# Side-chain replacements in a minibinder against sarcosine oxidase subunit gamma

A phenylalanine on a helix near the C terminus marked one side of the site studied on the target, sarcosine oxidase subunit gamma from Thalassospira. The rest of the site spread over strands and loops of mixed apolar and polar character. All structures and binding outcomes described here were predicted by computer, and none was measured.

Target sequence: MRDYPLNNRCAFPHPDASGAGASINLAPVKDGFVFHVLGDAKSDEAALRQALAKVAPELGDDVRKSSPGQWFWVGSIAVSDVRLAEIQAALTDTFALVDQTHGRLRMVLSGPSSRTVLAKGTMVDLSTDLFAIGQSAMSQIGHIGAMITRVEDDSFELIVLRSFAGSLWDELQHMAAEFLTG

Starting minibinder, 73 residues: GDEEIIEEMEELVDDMQELADNGKGSMKDIKAFAKLLQKLTDLRVEAEEEEEEFQKLDAKAENFIAKLAKKAQ

Folding the sequences together gives this model.
Amino acid sequence: MRDYPLNNRCAFPHPDASGAGASINLAPVKDGFVFHVLGDAKSDEAALRQALAKVAPELGDDVRKSSPGQWFWVGSIAVSDVRLAEIQAALTDTFALVDQTHGRLRMVLSGPSSRTVLAKGTMVDLSTDLFAIGQSAMSQIGHIGAMITRVEDDSFELIVLRSFAGSLWDELQHMAAEFLTG
Amino acid sequence: GDEEIIEEMEELVDDMQELADNGKGSMKDIKAFAKLLQKLTDLRVEAEEEEEEFQKLDAKAENFIAKLAKKAQ
Repeated sequence: MRDYPLNNRCAFPHPDASGAGASINLAPVKDGFVFHVLGDAKSDEAALRQALAKVAPELGDDVRKSSPGQWFWVGSIAVSDVRLAEIQAALTDTFALVDQTHGRLRMVLSGPSSRTVLAKGTMVDLSTDLFAIGQSAMSQIGHIGAMITRVEDDSFELIVLRSFAGSLWDELQHMAAEFLTG
Repeated sequence: GDEEIIEEMEELVDDMQELADNGKGSMKDIKAFAKLLQKLTDLRVEAEEEEEEFQKLDAKAENFIAKLAKKAQ
């Protein structure tokens, strides 16, 4: 009689299925921050991690390379404008930050079918021996640009511009549709 | 309008991104790039928030009209 909310999610096989491709889940990553980090051509990730540990140890060092000298820094706690200004002032000669917390959205596609789903829309080779946990790639999914990060064995986090987030969400659900009963 | 400004800024961002990718630009240039990116981001967020608020007002108006129609029966 009543439609349950679970009918509107990519229908997951029951958890007792043990084979690859048995289940999938798509969820937003709520709360936290997204900072775009820019450094010059000499800057590297080790130097960035050392700087972040010194100036903002409470925020962690989850940095994901987007291009030479550029990263997205993400974390789970909210950062005030005052705190961000303090961090930026402390980094002024080495890195610059752009606050993307409200300009980009994070979502996680997870489950044994996650690679199969992503492969329908991206040219990135997501095989386990070529795309390591912690590795990121800038790519298109369908026609929508996103950063793809493998965050666990069968979990991929996507960072996308806010204006395209709804479209990406819908595209991923469409790509995952064969895992619905039907 | 705002779309033209955003489009112009996107072109500048692309140009500065290309220089950065080629290992060009001092930290001064990178700070200028970051300020431009921040301004572009703020404009995009403002535009999205205005659209979201407009959609909420439309939904409220439709609900109010539906209540009036039901009451008139």

The starting binder engaged mainly through helix 2. Its Met27 and Lys31 met target residues Thr92 to Ala96, while its Ile30, Phe33 and Leu37 gathered around target Leu38. Further along, binder Gln38, Thr41 and Val45 followed the target from Val98 to His102. Each step made one replacement in the parent sequence, meaning the best design up to that point.

## 1. Gln38→Ser

Gln38→Ser, in binder helix 2, gave a poorer predicted binder and was discarded. Glutamine had lain against target Val98 and Asp99 and hydrogen-bonded to the Asp99 backbone. Serine, probably too short to span that gap, only grazed Val98. The binder also shifted, and its Met27 lost target Ala96.

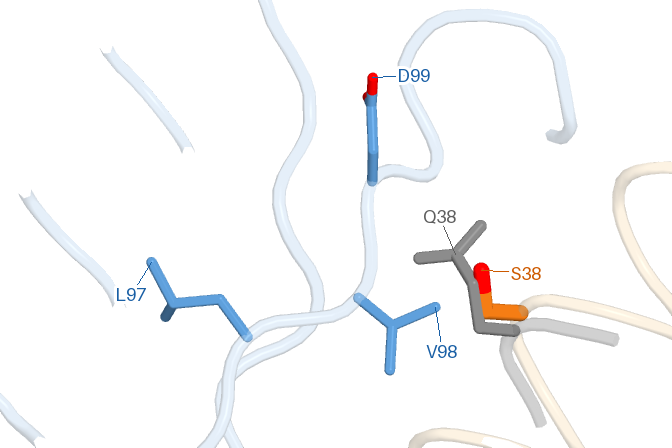
Gln38→Ser beside target Val98 and Asp99, with the old side chain in gray, the new one in orange and target residues in blue. The close-ups each come from a single predicted structure, whose polar contacts are dashed; the discussion ignores those that don't recur across predictions.

## 2. Met27→Leu

Met27→Leu, also in helix 2, was predicted to be harmful. Methionine had stretched along target Asp93, Thr94, Phe95 and Ala96, whereas leucine reached only Asp93 and Thr94. The binder moved, giving up contacts with target Gln70, Leu38 and Arg162. A long, flexible side chain seemed to fit here better than a branched one, and methionine stayed.

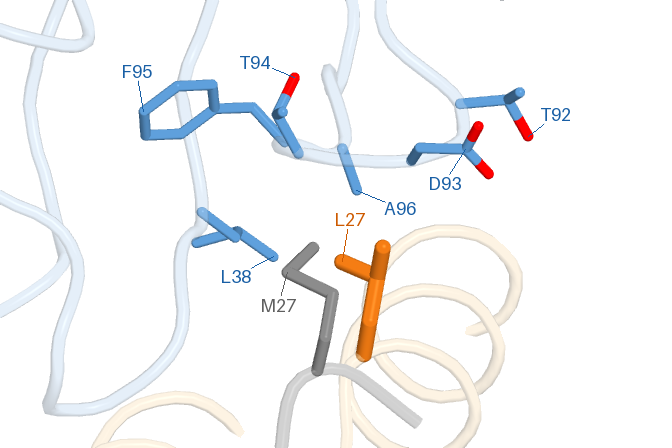
Met27→Leu with target Leu38 and Thr92 to Ala96.

## 3. Gln38→Phe

Gln38→Phe was expected to reduce affinity greatly and was rejected. The binder could not be placed reliably on the target, so no new contacts could be read. A phenyl ring cannot reproduce glutamine's hydrogen bond to target Asp99, and the absence of that bond may have hurt both the serine and phenylalanine variants.

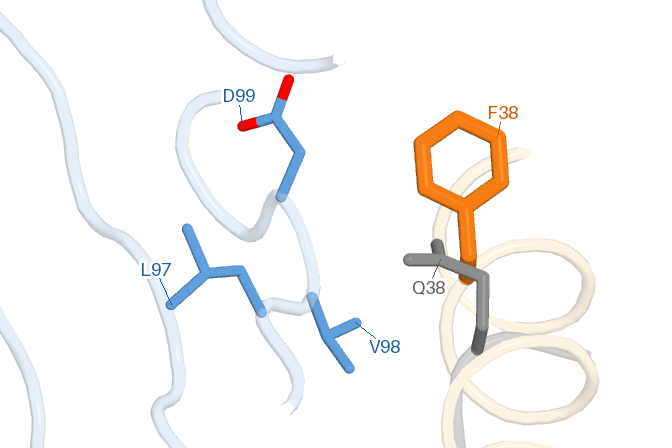
Gln38→Phe with target Leu97, Val98 and Asp99.

## 4. Thr41→Val

Thr41→Val, in helix 2, produced a far better predicted binder, which became the parent sequence. Threonine had rested on target Gln100 and hydrogen-bonded to it. Valine, similar in shape but with a methyl in place of the hydroxyl, only brushed target Val98, Asp99, Gln100 and Gly103.

The binder settled differently: its Met27 gained target Gly39 and Asp40, and its Gln55 bonded to the backbone of target Ser163, while contacts with target Gln70, Ala96 and Arg162 were lost. The benefit plausibly came from this repositioning more than from valine's own light contacts.

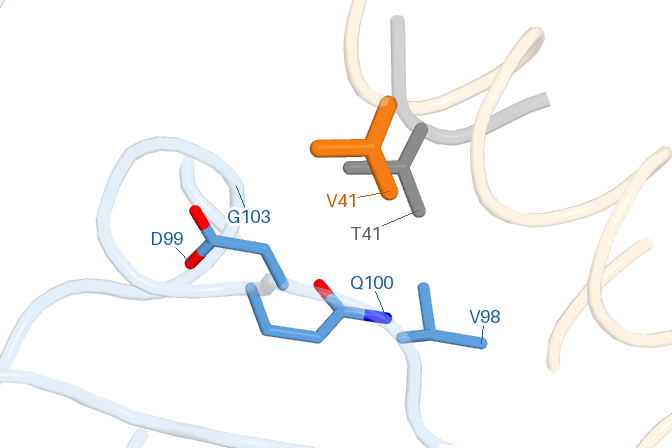
Thr41→Val among target Val98, Asp99, Gln100 and Gly103.

## 5. Gln55→Leu

In helix 3, Gln55→Leu was predicted to be harmless, but it offered no gain and was not kept. Leucine gave up glutamine's contact and hydrogen bond with target Ser163 while remaining against target Phe164. Apolar contact with the ring may have made up for the lost bond.

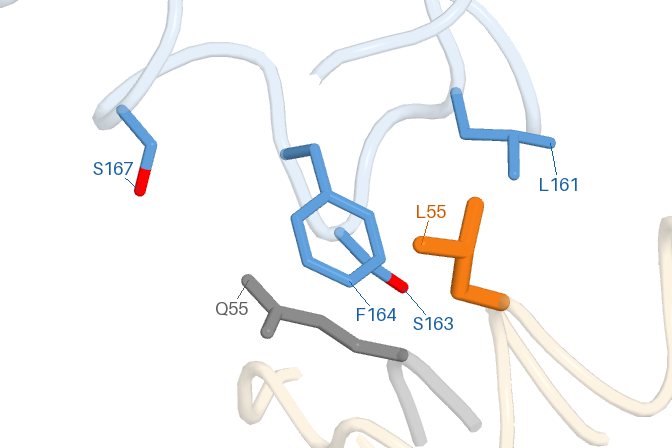
Gln55→Leu near target Ser163, Phe164 and Ser167.

## 6. Lys31→Asn

A far poorer predicted binder resulted from Lys31→Asn in helix 2, so lysine was retained. Its salt bridge with target Asp93 gave way to hydrogen bonding with target Thr92. The binder shifted, separating its Met27 from target Gly39 and its Gln55 from target Ser163. A short, neutral amide apparently could not substitute for lysine's reach and charge.

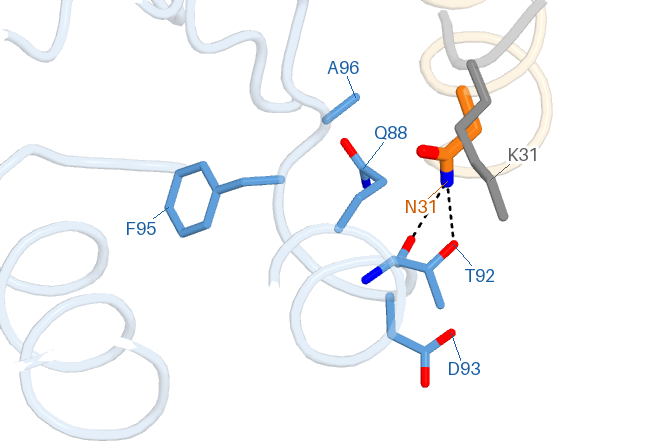
Lys31→Asn beside target Thr92 and Asp93.

## 7. Phe33→Tyr

Phe33→Tyr, in helix 2, was expected to reduce affinity and was dropped. Phenylalanine had leaned on target Leu38, but tyrosine found no lasting partner, perhaps because its hydroxyl suited the apolar surroundings poorly. In the altered pose, helix 1 gained contacts with target Phe164, Gln70 and Ser67, while binder Met27 lost target Gly39 and Asp40.

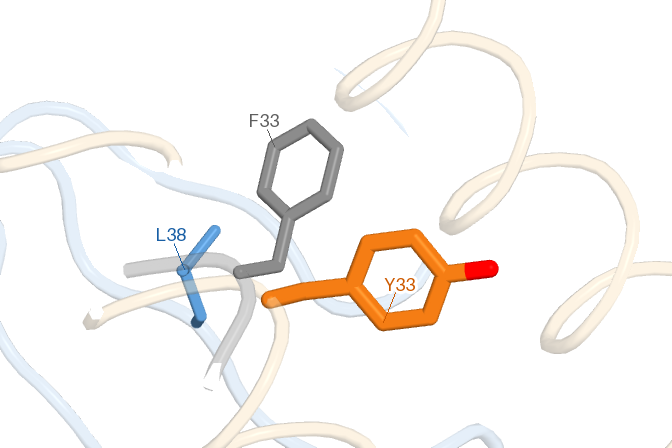
Phe33→Tyr with target Leu38.

## 8. Glu50→Leu

Glu50→Leu, in the loop between helices 2 and 3, was predicted to be harmful and was not adopted. Glutamate had skimmed target Arg162 and Ser163, whereas leucine held no contact. The binder moved, drawing its Gln55 away from target Ser163 and Phe164, although its Val41 and Glu48 gained contacts. Losing a negative charge near Arg162 may have contributed.

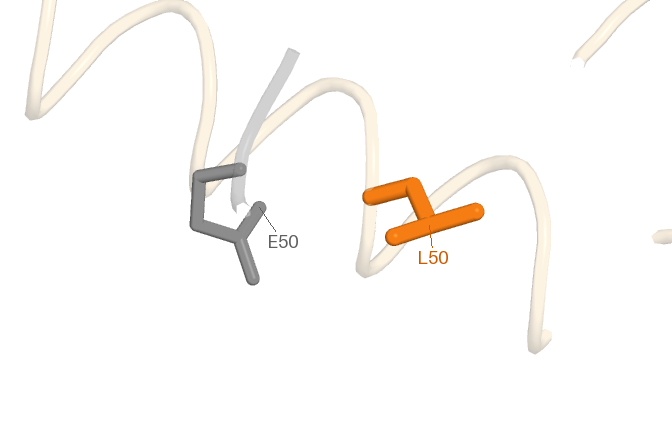
Glu50→Leu, with the old binder laid onto the new pose and no target residue close enough to draw.

## 9. Glu49→Val

In the same loop, Glu49→Val gave a far poorer predicted binder and was set aside. Neither side chain engaged the target steadily, so local contacts did not explain the result. Elsewhere, helix 3 gained contacts with target Gln70 and Ala41, but those that binder Met27 and Gln55 had acquired in step 4 disappeared.

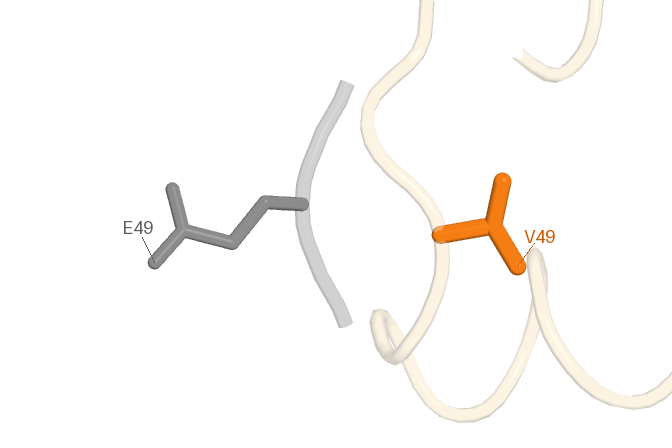
Glu49→Val, with the old binder superimposed on the new pose and no target residue within drawing range.

## 10. Ile65→Leu

Ile65→Leu, in helix 3, was expected to enhance affinity and joined Val41 in the parent sequence. Isoleucine had touched target His36, with its backbone hydrogen-bonded to target Gln70. Leucine instead lay against target Leu38 and Gln70, while binder Ala69 loosened from Gln70. Moving the branch one carbon outward probably let the side chain join the apolar cluster around Leu38.

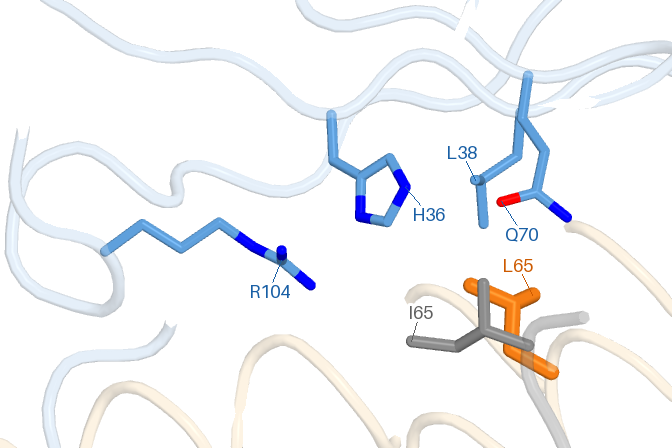
Ile65→Leu among target His36, Leu38, Gln70 and Arg104.

## 11. Leu43→Asn

Leu43→Asn, late in helix 2, was predicted to be very harmful and was rejected. Leucine had made only a glancing contact with target Tyr4, and asparagine made no stable one. The neighbouring binder Arg44 also lost its hold on target Arg162 and Ser163. Asparagine favors helices less than leucine does and may have unsettled this segment.

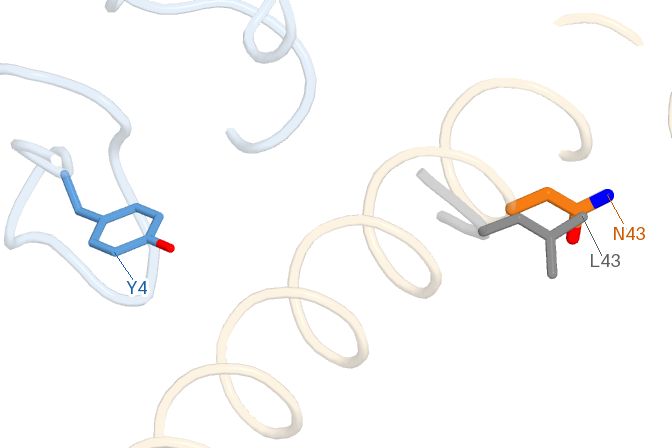
Leu43→Asn near target Tyr4.

## 12. Ala69→Ile

Ala69→Ile, in helix 3, left predicted affinity about the same, and alanine stayed. Where alanine had scarcely reached target Pro68 and Gln70, isoleucine sat against target Gly69 and Gln70. The backbone of binder Ala47 gained a hydrogen bond to target Arg2, but binder Arg44 lost its bond to target Ser163, so gains and losses may have cancelled.

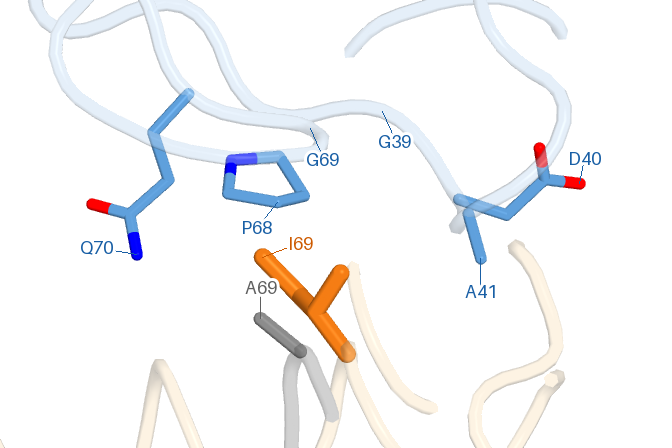
Ala69→Ile beside target Pro68, Gly69 and Gln70.

## 13. Glu50→Tyr

A large reduction in affinity was expected from the loop replacement Glu50→Tyr, which was discarded. Glutamate's faint contact with target Ser163 vanished, and binder Arg44 lost its packing against target Arg162 and its bond to Ser163. Together with step 8, this suggested that the position preferred an acid to a bulky neutral residue.

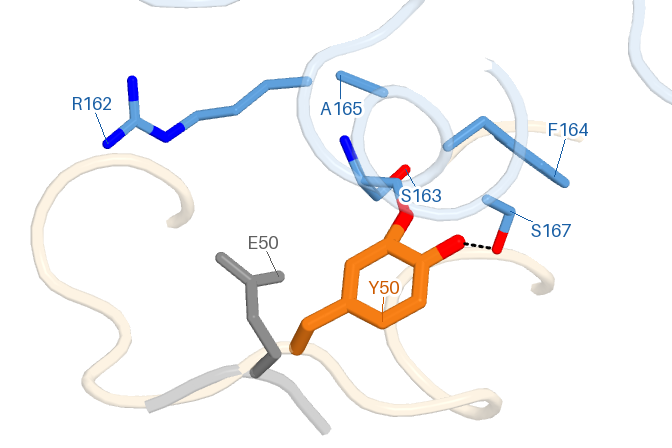
Glu50→Tyr near target Arg162, Ser163 and Phe164.

## 14. Arg44→Asp

Arg44→Asp, in helix 2, made a far poorer predicted binder and was not carried forward. Despite their like charges, the binder's arginine had lain against target Arg162 while hydrogen-bonding to target Ser163. Aspartate offered a complementary charge but only grazed Ser163, and the binder shifted, pulling its Gln55 off that serine. Reach and hydrogen bonding seemed to outweigh simple charge matching.

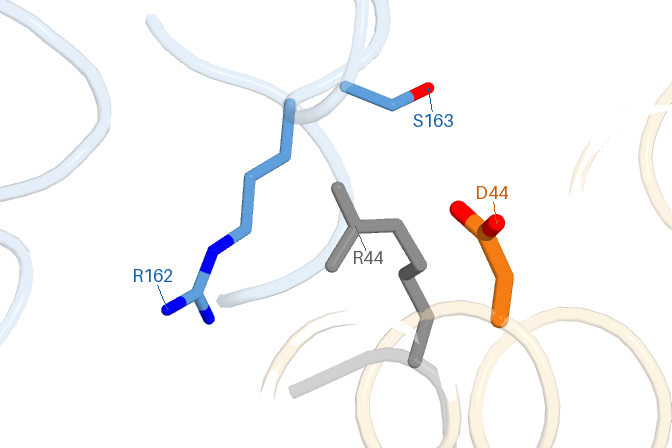
Arg44→Asp with target Arg162 and Ser163.

## 15. Lys60→Arg

Lys60→Arg, in helix 3, was predicted to be strongly harmful, and lysine remained. The charge was conserved, and neither residue had a persistent partner on the target. The pose changed, but the contacts offered no explanation for so large an effect.

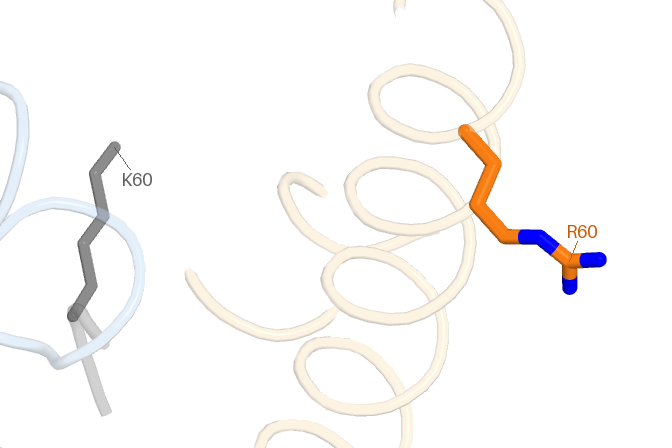
Lys60→Arg, with the old binder overlaid on the new pose and no target residue near enough to show.

## 16. Ala59→Leu

Ala59→Leu, in helix 3, gave a predicted binder about equal to the parent sequence and was not kept. Leucine turned alanine's marginal contact with target Phe164 into firmer packing. As in step 5, offering this ring a leucine brought no net benefit.

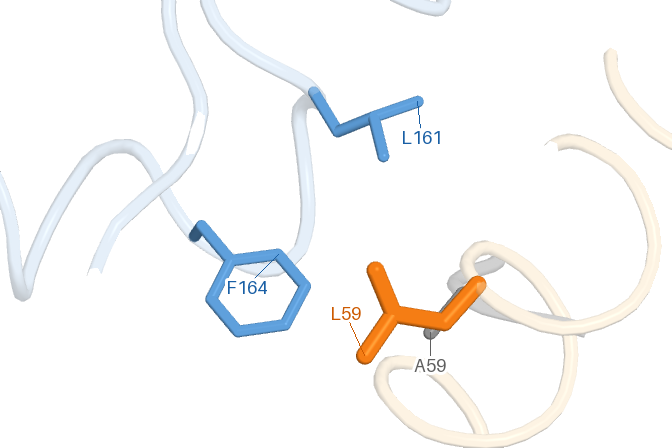
Ala59→Leu beside target Leu161 and Phe164.

## 17. Ala72→Gly

Near the end of helix 3, Ala72→Gly was predicted to be harmless, though it was not adopted. Alanine had rested against target Asp40, while glycine only brushed target Ala41. This peripheral contact apparently contributed little.

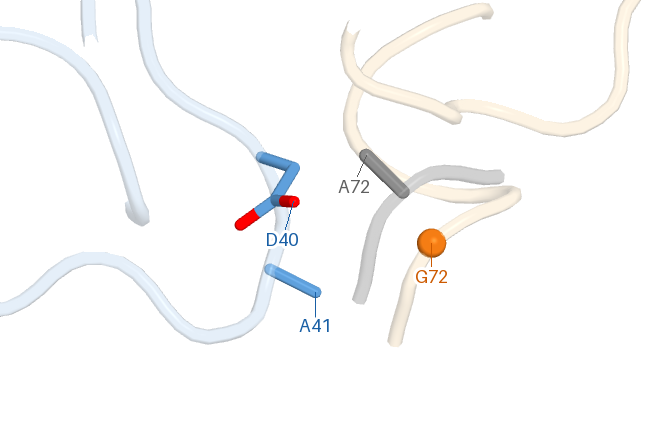
Ala72→Gly with target Asp40 and Ala41.

## 18. Asp42→Asn

Asp42→Asn, in helix 2, was expected to leave affinity essentially unchanged, and the parent sequence stood. Aspartate had contacted target Arg2 and Tyr4, and its neutral counterpart held on to neither. These contacts near the target's N terminus therefore seemed dispensable.

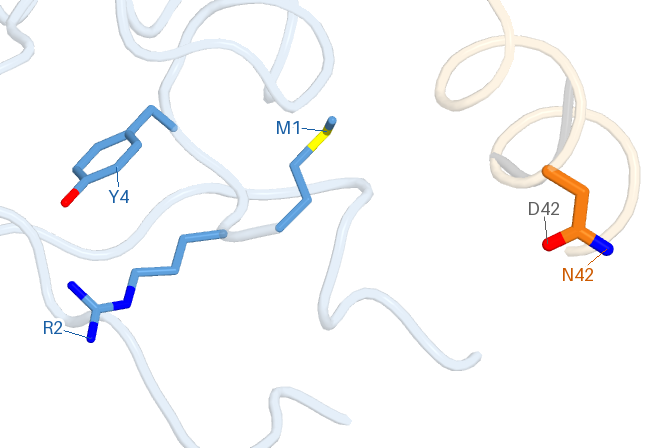
Asp42→Asn near target Met1, Arg2 and Tyr4.

## The final design

The best design carried Thr41→Val and Ile65→Leu. It was a far better predicted binder than the start, with a confidently modelled interface.

Final sequence: GDEEIIEEMEELVDDMQELADNGKGSMKDIKAFAKLLQKLVDLRVEAEEEEEEFQKLDAKAENFLAKLAKKAQ

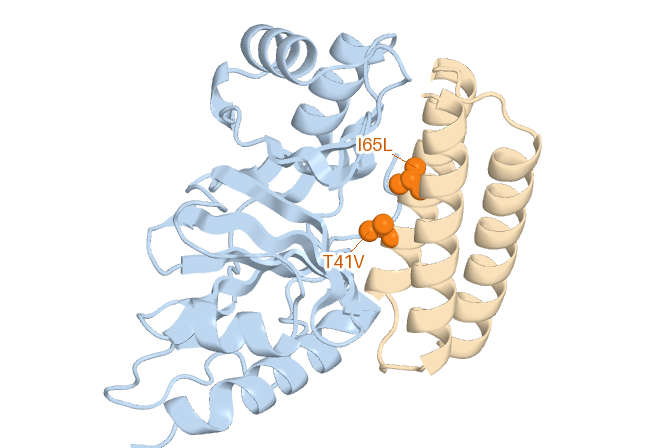
The final complex, with the target in pale blue, the binder in pale orange and the side chains from Thr41→Val and Ile65→Leu as orange spheres.

## What the predictions favored

The predictions favored an apolar centre, with binder Ile30 and Leu65 against target Leu38 and binder Leu37 against target Val98. Small differences mattered nearby: valine was preferred to threonine at binder position 41, leucine to isoleucine at 65, and phenylalanine to tyrosine at 33.

Around that centre, they favored long side chains. Binder Met27 spanned target Gly39, Asp40, Thr94 and Phe95, while binder Lys31, Gln38 and Arg44 hydrogen-bonded to target Thr92, the Asp99 backbone and Ser163, respectively. Lys31 no longer bridged to target Asp93 in the final model, so that pairing may not be its whole value. On helix 3, binder Asp58 bonded to target Ser163 and binder Glu62 formed a salt bridge with target Arg104, although neither position was varied. Binder positions 42, 55, 59, 69 and 72 each tolerated the replacement tried.

The predictions argued against shortening binder residues 27, 31, 38 or 44, placing phenylalanine at 38, or exchanging the loop glutamates 49 and 50 for hydrophobic residues. They also favored keeping binder Leu43 and Lys60, showing that a residue with little or no target contact was not necessarily free to change.